A minibinder for a Vibrio AAA family ATPase

The surface in question belongs to an AAA family ATPase from the Vibrio harveyi group. It is a patchwork of loops and short stretches of helix, where exposed phenylalanine, proline, tyrosine and methionine side chains lie among charged and polar neighbours. Covering it is an 80-residue minibinder of three helices. None of these binders has been made or assayed, so every structure and every effect on binding is a computed prediction.

Target sequence: MINELQKLIEQNAITAIIGEPCTGKSWLLSHYSDKGVMIDNRYKAMESGSGEITLDQFLEAVNSEQKFVCLDESQLYKHHHIIELAKLILPQDKKLLIVSQFEESLPLKELIQACSEQNNAPISLLRLNSWSSESASPKSFEISSISLSF

Starting binder: MSMQEYFRRRYRRFMEIYEEVVEHPEDDRLFEMFFDFYLGLRYLHNAQIDKFEEEEREIAKARYIEVEEALDRVKRLRAQ

Backbone model:
């Protein structure tokens, strides 16, 4: 089960991970904490009132040797910042994990366009539906692919 | 499910978790759960509230004031 999710993430340039609180988003992302740059401004956004990806964070994502860039609580951020992040790292053969509570919070059309400009696979969407305390892992999830249509 | 239904459901669960975190403000797991629900409500309020029906929008605005007050209270309790 976890191997299937990791295989999907590693096969695609962009993976969107969607789920309500307590469905296993953080657990899944924890498998990439040593493999990627982690961007999460949830506590800063509480203080500042706005969701920005900072210049230092963009530079870290671009300059790091790590192959993954992980954007947690992506519903916090402005769409053009998410799009810009993707456009900066995808040409470097890096992978973007975007985690959000709401699919509606993501600029999916523009992200698909960024993927197609790099001849990458379509965006994978992973929806986490429930958590199992017995197995300490996601109980239910759905996988789909999103691509541009002609 | 509509965005206003998401808000109502998330608000109800948030207030239930709020009661627990006030009793155990030092429990980081409870706070993380509480804060996750807060972030969802903040998004729905800040980014989606204009899509709510008029009556629901006014109810959501009033509830969100309570959400921000709850967060402020929890932050104060955790600082003790």
């Amino acid at each position: 089960m976890i191997n299937e999710l990791q295989k999907l993430i590693e096969q695609n340039a962009i993976t969107a991970i969607i789920g309500e609180p307590c469905t296993g988003k953080s657990w899944l992302l924890s498998h990439y904490s040593d493999k990627g740059v982690m961007i999460d401004n949830r506590y800063k956004a509480m203080e500042s009132g706005s969701g920005e990806i900072t210049l230092d964070q963009f530079l870290e994502a671009v300059n790091s040797e790590q192959k993954f860039v992980c954007l947690d609580e992506s519903q916090l951020y402005k769409h053009h910042h998410i799009i810009e992040l993707a456009k900066l790292i995808l040409p470097q053969d890096k992978k973007l994990l975007i985690v959000s509570q709401f699919e509606e919070s993501l600029p999916l059309k523009e992200l698909i366009q960024a993927c197609s400009e790099q001849n990458n696979a379509p965006i994978s969407l992973l929806r986490l539906n429930s958590w199992s305390s017995e197995s300490a892992s996601p109980k239910s999830f759905e996988i789909s692919s999103i691509s541009l249509s002609f | 499910m509509s965005m206003q239904e998401y808000f109502r459901r998330r608000y109800r669960r948030f207030m239930e978790i709020y009661e627990e975190v006030v009793e155990h403000p030092e429990d980081d797991r409870l706070f993380e759960m509480f804060f996750d629900f807060y972030l969802g409500l903040r998004y729905l309020h800040n980014a989606q509230i204009d899509k709510f029906e008029e009556e629901e929008r006014e109810i959501a605005k009033a509830r969100y004031i309570e959400v921000e007050e709850a967060l402020d209270r929890v932050k104060r309790l955790r600082a003790q």

At the outset, the binder's first helix meets target E20, Q101, F102 and E104. Its second helix runs across the site, from target P21 and C22 to R42, Y43 and G49, and its third rests against target M46. All changes are made in the binder. Each mutant is compared with the parent sequence, meaning the best design up to that point, which stays in place unless a mutant improves on it.

Q: What happens with R9K/M33I/Y43H/K75I?

A: The mutant is predicted to weaken binding. Binder position 9 has no lasting contact either way, while I33 and I75 still meet target C22 and M46, respectively. In the second helix, the binder's Y43 lies against target Q75, F102 and S105, and the smaller histidine misses S105. That is a plausible cause, though these four changes cannot be separated here.

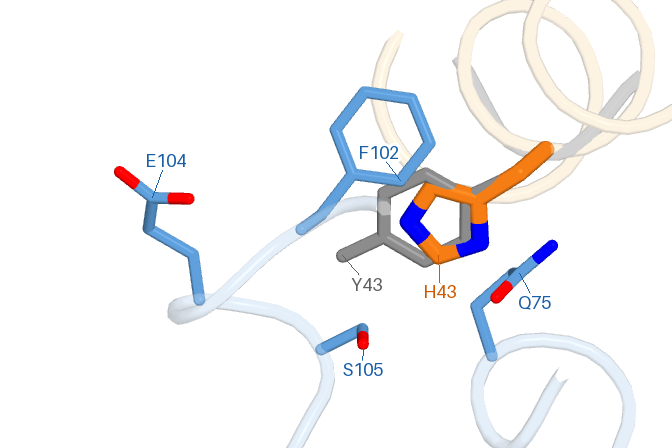
Y43H beside target Q75, F102, E104 and S105, with the old side chain gray, the new one orange and target residues blue. These views use one predicted model apiece and draw its polar contacts as dashes; the text counts only contacts that most of the models share.

Q: What does D36S/R42L do?

A: Binding is predicted to strengthen, and this becomes the parent sequence. Binder D36, in the second helix, had a salt bridge to target R42 but sat near the like charge of target E73. Serine gives up both, keeps the contact with target P21 and the backbone hydrogen bond to Q101, and bonds further to Q101. Binder L42 stays against target G49, without the arginine's hydrogen bond, which binder N46 now supplies. Relief of repulsion may help, but the credit belongs to the pair.

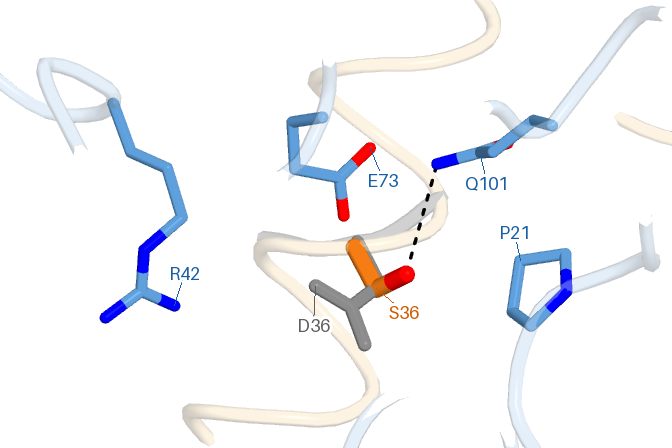
D36S with target P21, R42, E73 and Q101.

Q: How does M3Q/E32Q/G40A/L71T fare?

A: It is predicted to weaken binding greatly. Binder Q3 and Q32 form hydrogen bonds, though the latter sacrifices a salt bridge to target R42, and T71 still touches target M46. At binder position 40, alanine puts a methyl group against target F102, while binder R10 loses hold of both F102 and Q101. Crowding is one possible explanation.

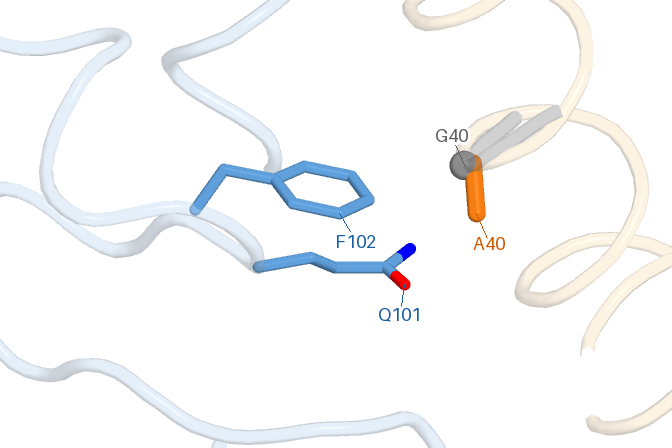
G40A with target Q101 and F102.

Q: What about Y43H by itself?

A: Weaker binding is predicted. The binder's histidine stays against target Q75 and F102 and even gains a hydrogen bond to the Q75 backbone, but it loses S105, and binder K75 leaves target M46. The new bond apparently cannot replace the reach of tyrosine.

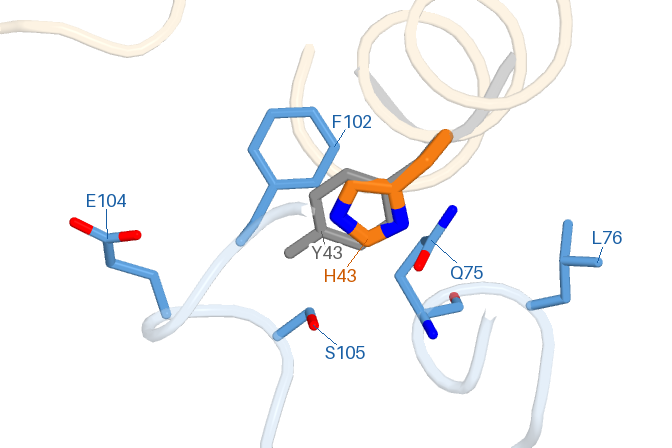
Y43H with target Q75, L76, F102, E104 and S105.

Q: And Y43I, at the same position?

A: This change is predicted to weaken binding severely. The complex can no longer be modelled reliably, so no new contacts can be described. Taken with the histidine result, this suggests that the space by target Q75, F102 and S105 suits a long, flat ring better than a short, branched hydrocarbon.

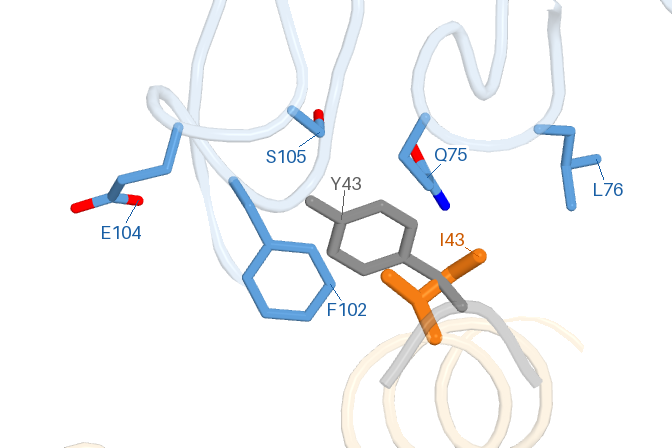
Y43I with target Q75, L76, F102, E104 and S105.

Q: What follows from R9K/F37S?

A: The pair is predicted to weaken binding. Binder K9, in the first helix, gains a salt bridge to target E20, but binder R10 loses its own. Meanwhile S37 only grazes target P21, which the phenylalanine had covered. Proline offers a nonpolar face, and uncovering it may be the cost.

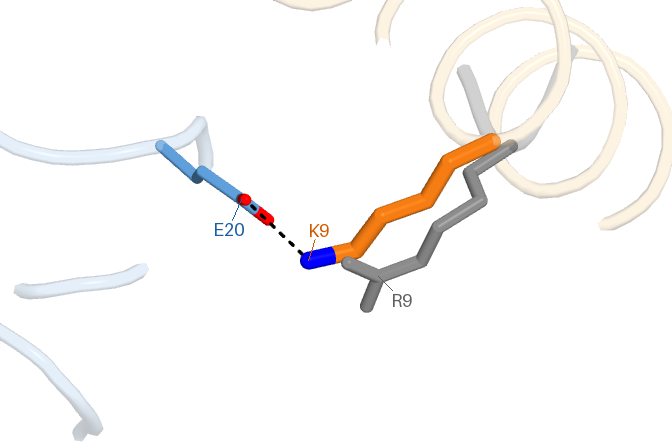
R9K with target E20.

Q: What is the effect of F31I/G40Y?

A: A sharp weakening of binding is predicted, with no dependable placement of the binder. Binder F31 only brushed target Y43, and G40 lay just at the edge of target Q75, Q101 and F102. A glycine with few contacts may be what lets a helix approach closely, so tyrosine could well clash, although F31I may contribute.

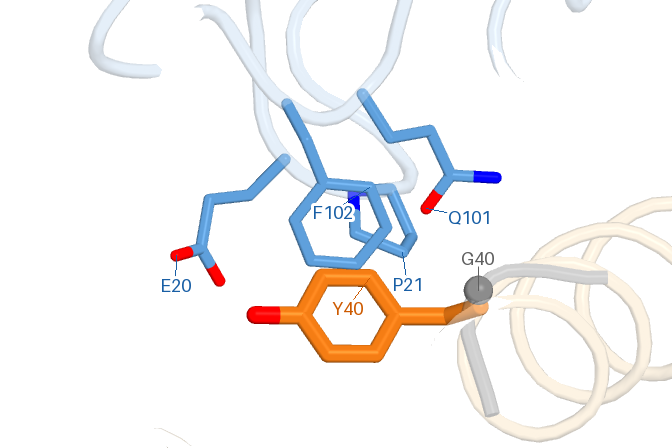
G40Y with target E20, P21, Q101 and F102.

Q: What does L39Q do alone?

A: It is predicted to weaken binding. Binder L39, midway along the second helix, nestles among target R42, E73 and L76, and glutamine keeps R42 and L76 but loses E73. Charged side chains have hydrocarbon stems, and leucine probably fits against them better than an amide does.

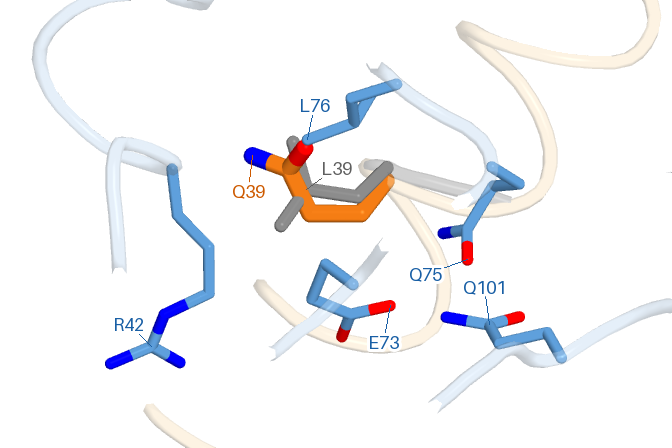
L39Q with target R42, E73, Q75, L76 and Q101.

Q: Where does M3K/E32L/S36D/F37M lead?

A: Binding is predicted to weaken substantially. Binder K3 hardly reaches target E104, L32 forfeits the salt bridge to target R42, and M37 still covers target P21. Aspartate at binder position 36 regains its salt bridge to target R42, along with its uncomfortable proximity to E73. This fits the idea that an acid is unwelcome there, without isolating it.

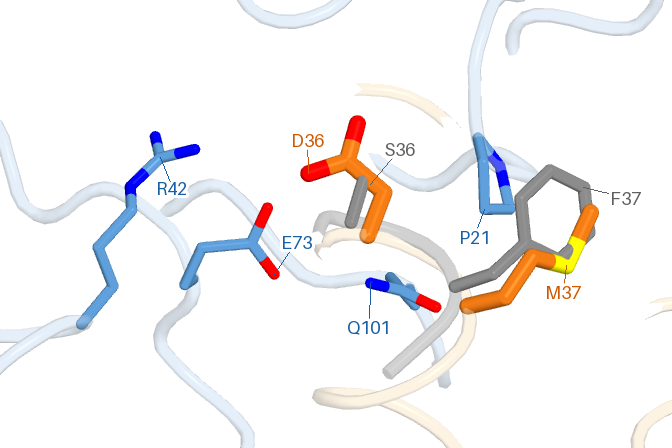
S36D and F37M with target P21, R42, E73 and Q101.

Q: What happens with only M33I?

A: Predicted binding stays about the same. Either side chain at this second-helix position rests against target C22, so the spot seems to accept both nonpolar shapes. Binder R10 loses its salt bridge to target E20 with no evident penalty.

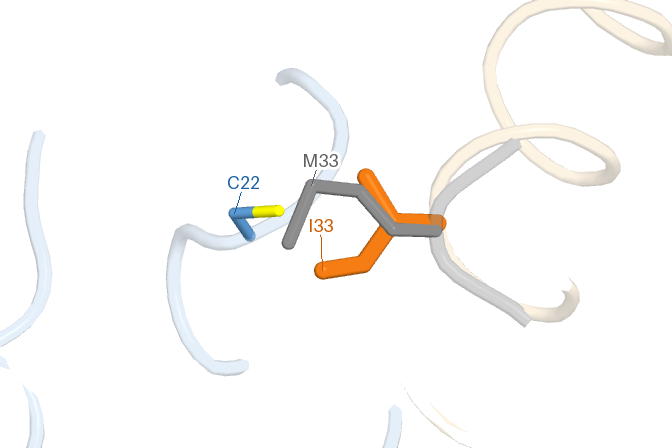
M33I with target C22.

Q: What does R10Y bring?

A: This single change is predicted to strengthen binding, and it joins the parent sequence. The arginine, in the binder's first helix, formed a salt bridge with target E20, touched P21 and F102, and hydrogen-bonded to Q101. Tyrosine keeps all these partners, exchanging the salt bridge for packing against E20. A rigid ring probably suits the proline and phenylalanine better than a flexible, charged chain.

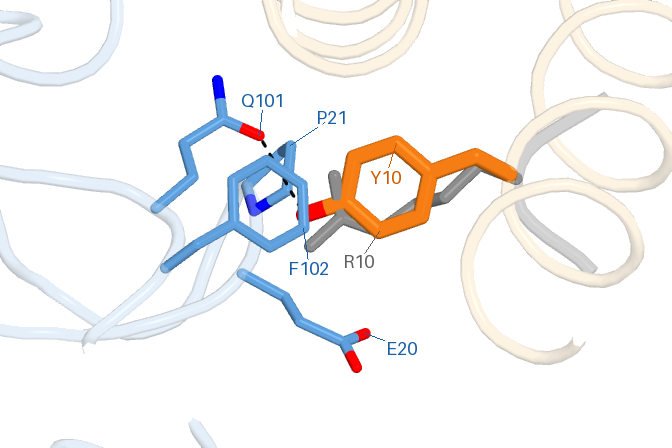
R10Y with target E20, P21, Q101 and F102.

Q: How does M3L/Y6K/F35L/I65V compare?

A: Stronger binding is predicted, and all four changes are carried forward. Binder L3 and K6 keep their predecessors' contacts with target E104 and F102, respectively, and position 65 stays off the interface. Binder L35 lets go of target R42 but holds Y43 and M46, and binder F31 now settles against those same residues. The smaller leucine may make room for its neighbour, but no change is tested separately.

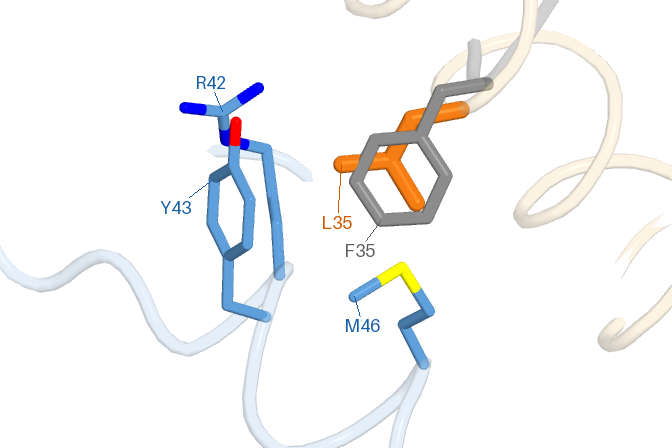
F35L with target R42, Y43 and M46.

Q: What comes of L42D/K75F?

A: Together they are predicted to weaken binding. Binder D42 loses the leucine's contact with target G49. In the third helix, binder K75 had come to pair with target E47; phenylalanine trades that salt bridge for contact with target M46, which binder F31 now leaves. Either substitution could be responsible.

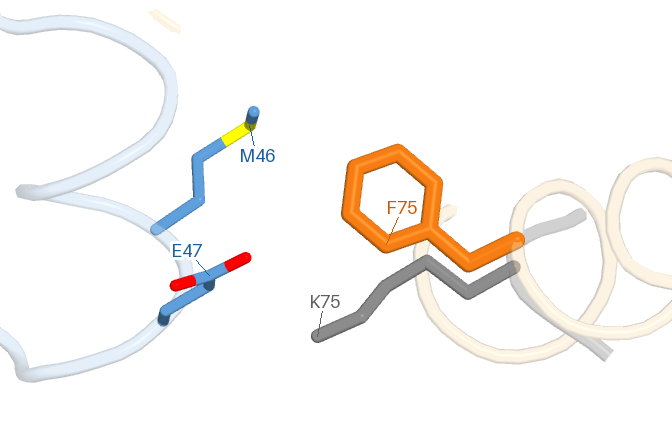
K75F with target M46 and E47.

Q: What does Y38I do?

A: The prediction is that it weakens binding. The binder's tyrosine only skimmed target M46, whereas isoleucine sits against it, as does binder L39. However, binder F31 loses target Y43 and M46, and binder K6 loses target F102. A local gain seems to come with a less favorable seating of the whole binder.

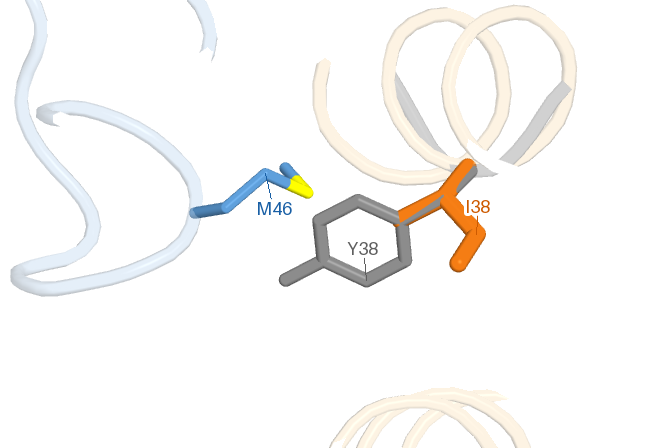
Y38I with target M46.

Q: What about Y10W/F31V/N46Q/K75V?

A: Binding is predicted to be essentially unchanged. Binder W10 keeps the tyrosine's contacts, including the hydrogen bond to target Q101, and Q46 settles against target G49. Binder V31 and V75 fall away from the target, and binder E32 loses target R42 and Y43. Gains may offset losses, or those lost contacts may be dispensable.

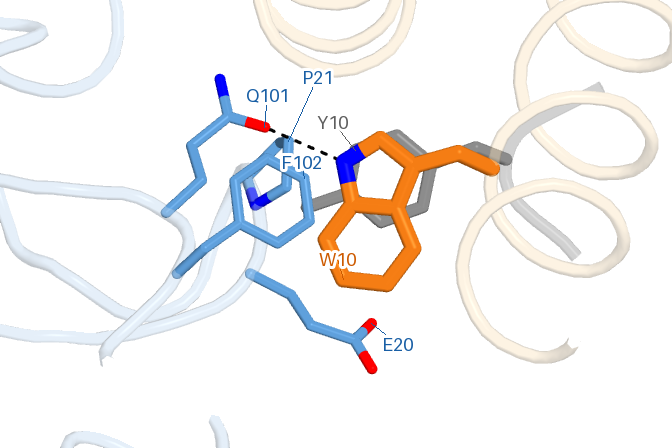
Y10W with target E20, P21, Q101 and F102.

Q: What happens with Y10Q/F37W?

A: Predicted binding neither strengthens nor weakens appreciably. Binder Q10 retains the hydrogen bond to target Q101 but gives up the ring's packing against E20, P21 and F102. The larger binder W37 spans target P21 and E20, perhaps making up from the second helix what the first has lost.

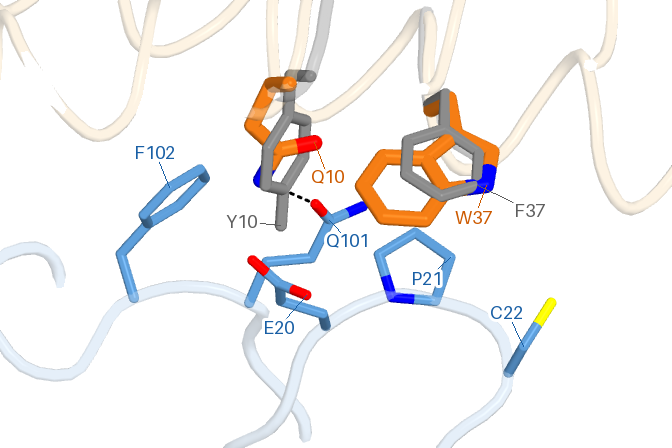
Y10Q and F37W with target E20, P21, C22, Q101 and F102.

Q: How does Y38L/L39Q turn out?

A: This mutant is predicted to weaken binding. Binder L38 meets target M46, and Q39 touches target R42, M46, E73 and L76, more broadly than the leucine did. Yet binder F31 again loses target Y43 and M46. Since glutamine now keeps E73, the loss of that contact is unlikely to be the whole story at position 39; its polarity may matter more.

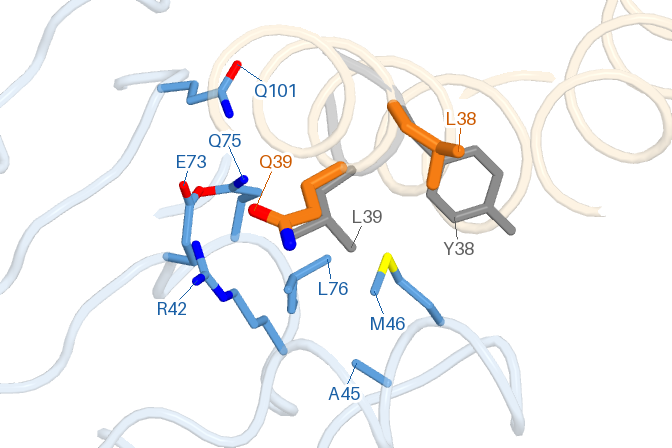
L39Q and Y38L with target R42, A45, M46, E73, Q75, L76 and Q101.

Q: What is the result of R9K/E32D/S36G/L39R?

A: Binding is predicted to weaken. Binder K9 preserves the salt bridge to target E20, but the shorter D32 reaches neither R42 nor Y43 of the target. Binder G36 keeps its backbone bond to target Q101 and loses P21. Binder R39 gains a salt bridge to target E73 while approaching the positive target R42. With opposite charges side by side, attracting one can mean repelling the other.

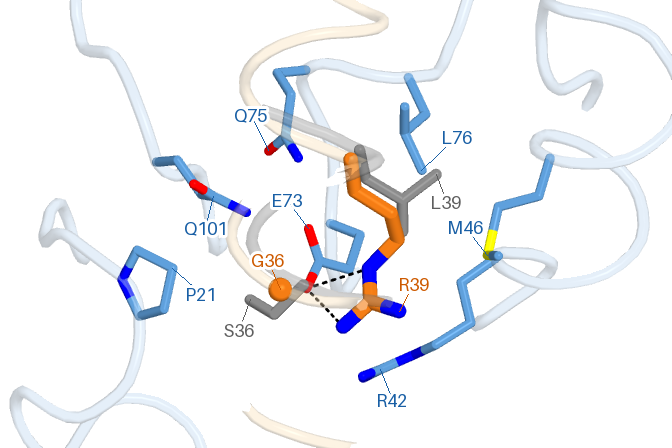
L39R and S36G with target P21, R42, M46, E73, Q75, L76 and Q101.

Q: What does L35K/K75L do?

A: It is predicted to weaken binding. Binder K35 keeps target M46 but loses target Y43, and binder F31 loses both. Binder L75 gives up the salt bridge to target E47 and scarcely meets M46. A charge on this nonpolar patch is a likely problem, though the pair leaves that unproven.

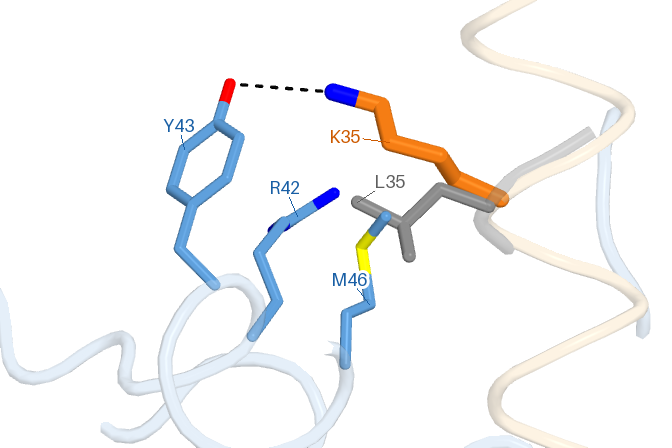
L35K with target R42, Y43 and M46.

The best design overall carries M3L/Y6K/R10Y/F35L/D36S/R42L/I65V. It is predicted to bind far more strongly than the starting binder, and its interface is modelled with confidence.

Final binder: MSLQEKFRRYYRRFMEIYEEVVEHPEDDRLFEMFLSFYLGLLYLHNAQIDKFEEEEREIAKARYVEVEEALDRVKRLRAQ

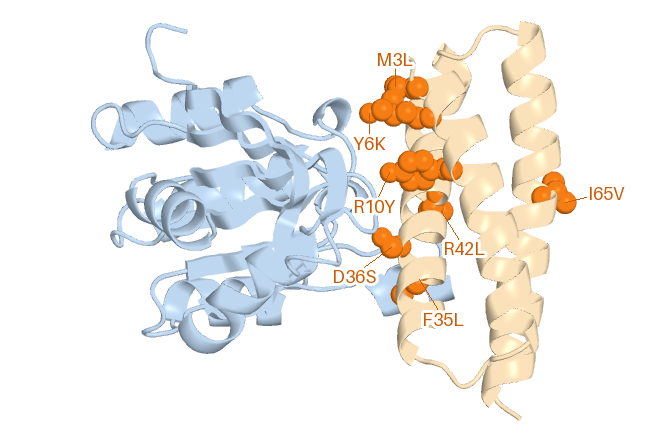
The whole final complex, with the target pale blue, the binder pale orange and side chains that differ from the start as orange spheres.

What, then, does this target want? The clearest evidence comes from single changes. The predictions favor tyrosine at binder position 43, against target Q75, F102 and S105, and leucine at 39, between target R42 and E73. They favor keeping tyrosine at 38 despite its light contact. At binder position 10 they prefer tyrosine to arginine, covering target P21 and F102 and bonding to Q101; tryptophan or glutamine can serve alongside other changes. Position 33 accepts methionine or isoleucine.

Less directly, the predictions favor a small, neutral serine at binder position 36, glycine at 40, an aromatic ring at 37 over target P21, and leucines at 35 and 42, against the target's Y43 and M46 patch and G49, respectively. Around this core, binder R9 and R13 pair with target E20, binder E32 with target R42, and binder K75 with target E47, although the last two bridges can be lost in a mutant of similar predicted strength.

The predictions argue against bulk at binder position 40, a smaller side chain at 43, and charges at 35, 36, 39 or 42. An added hydrogen bond or salt bridge seems a poor exchange here when it disturbs the nonpolar fit.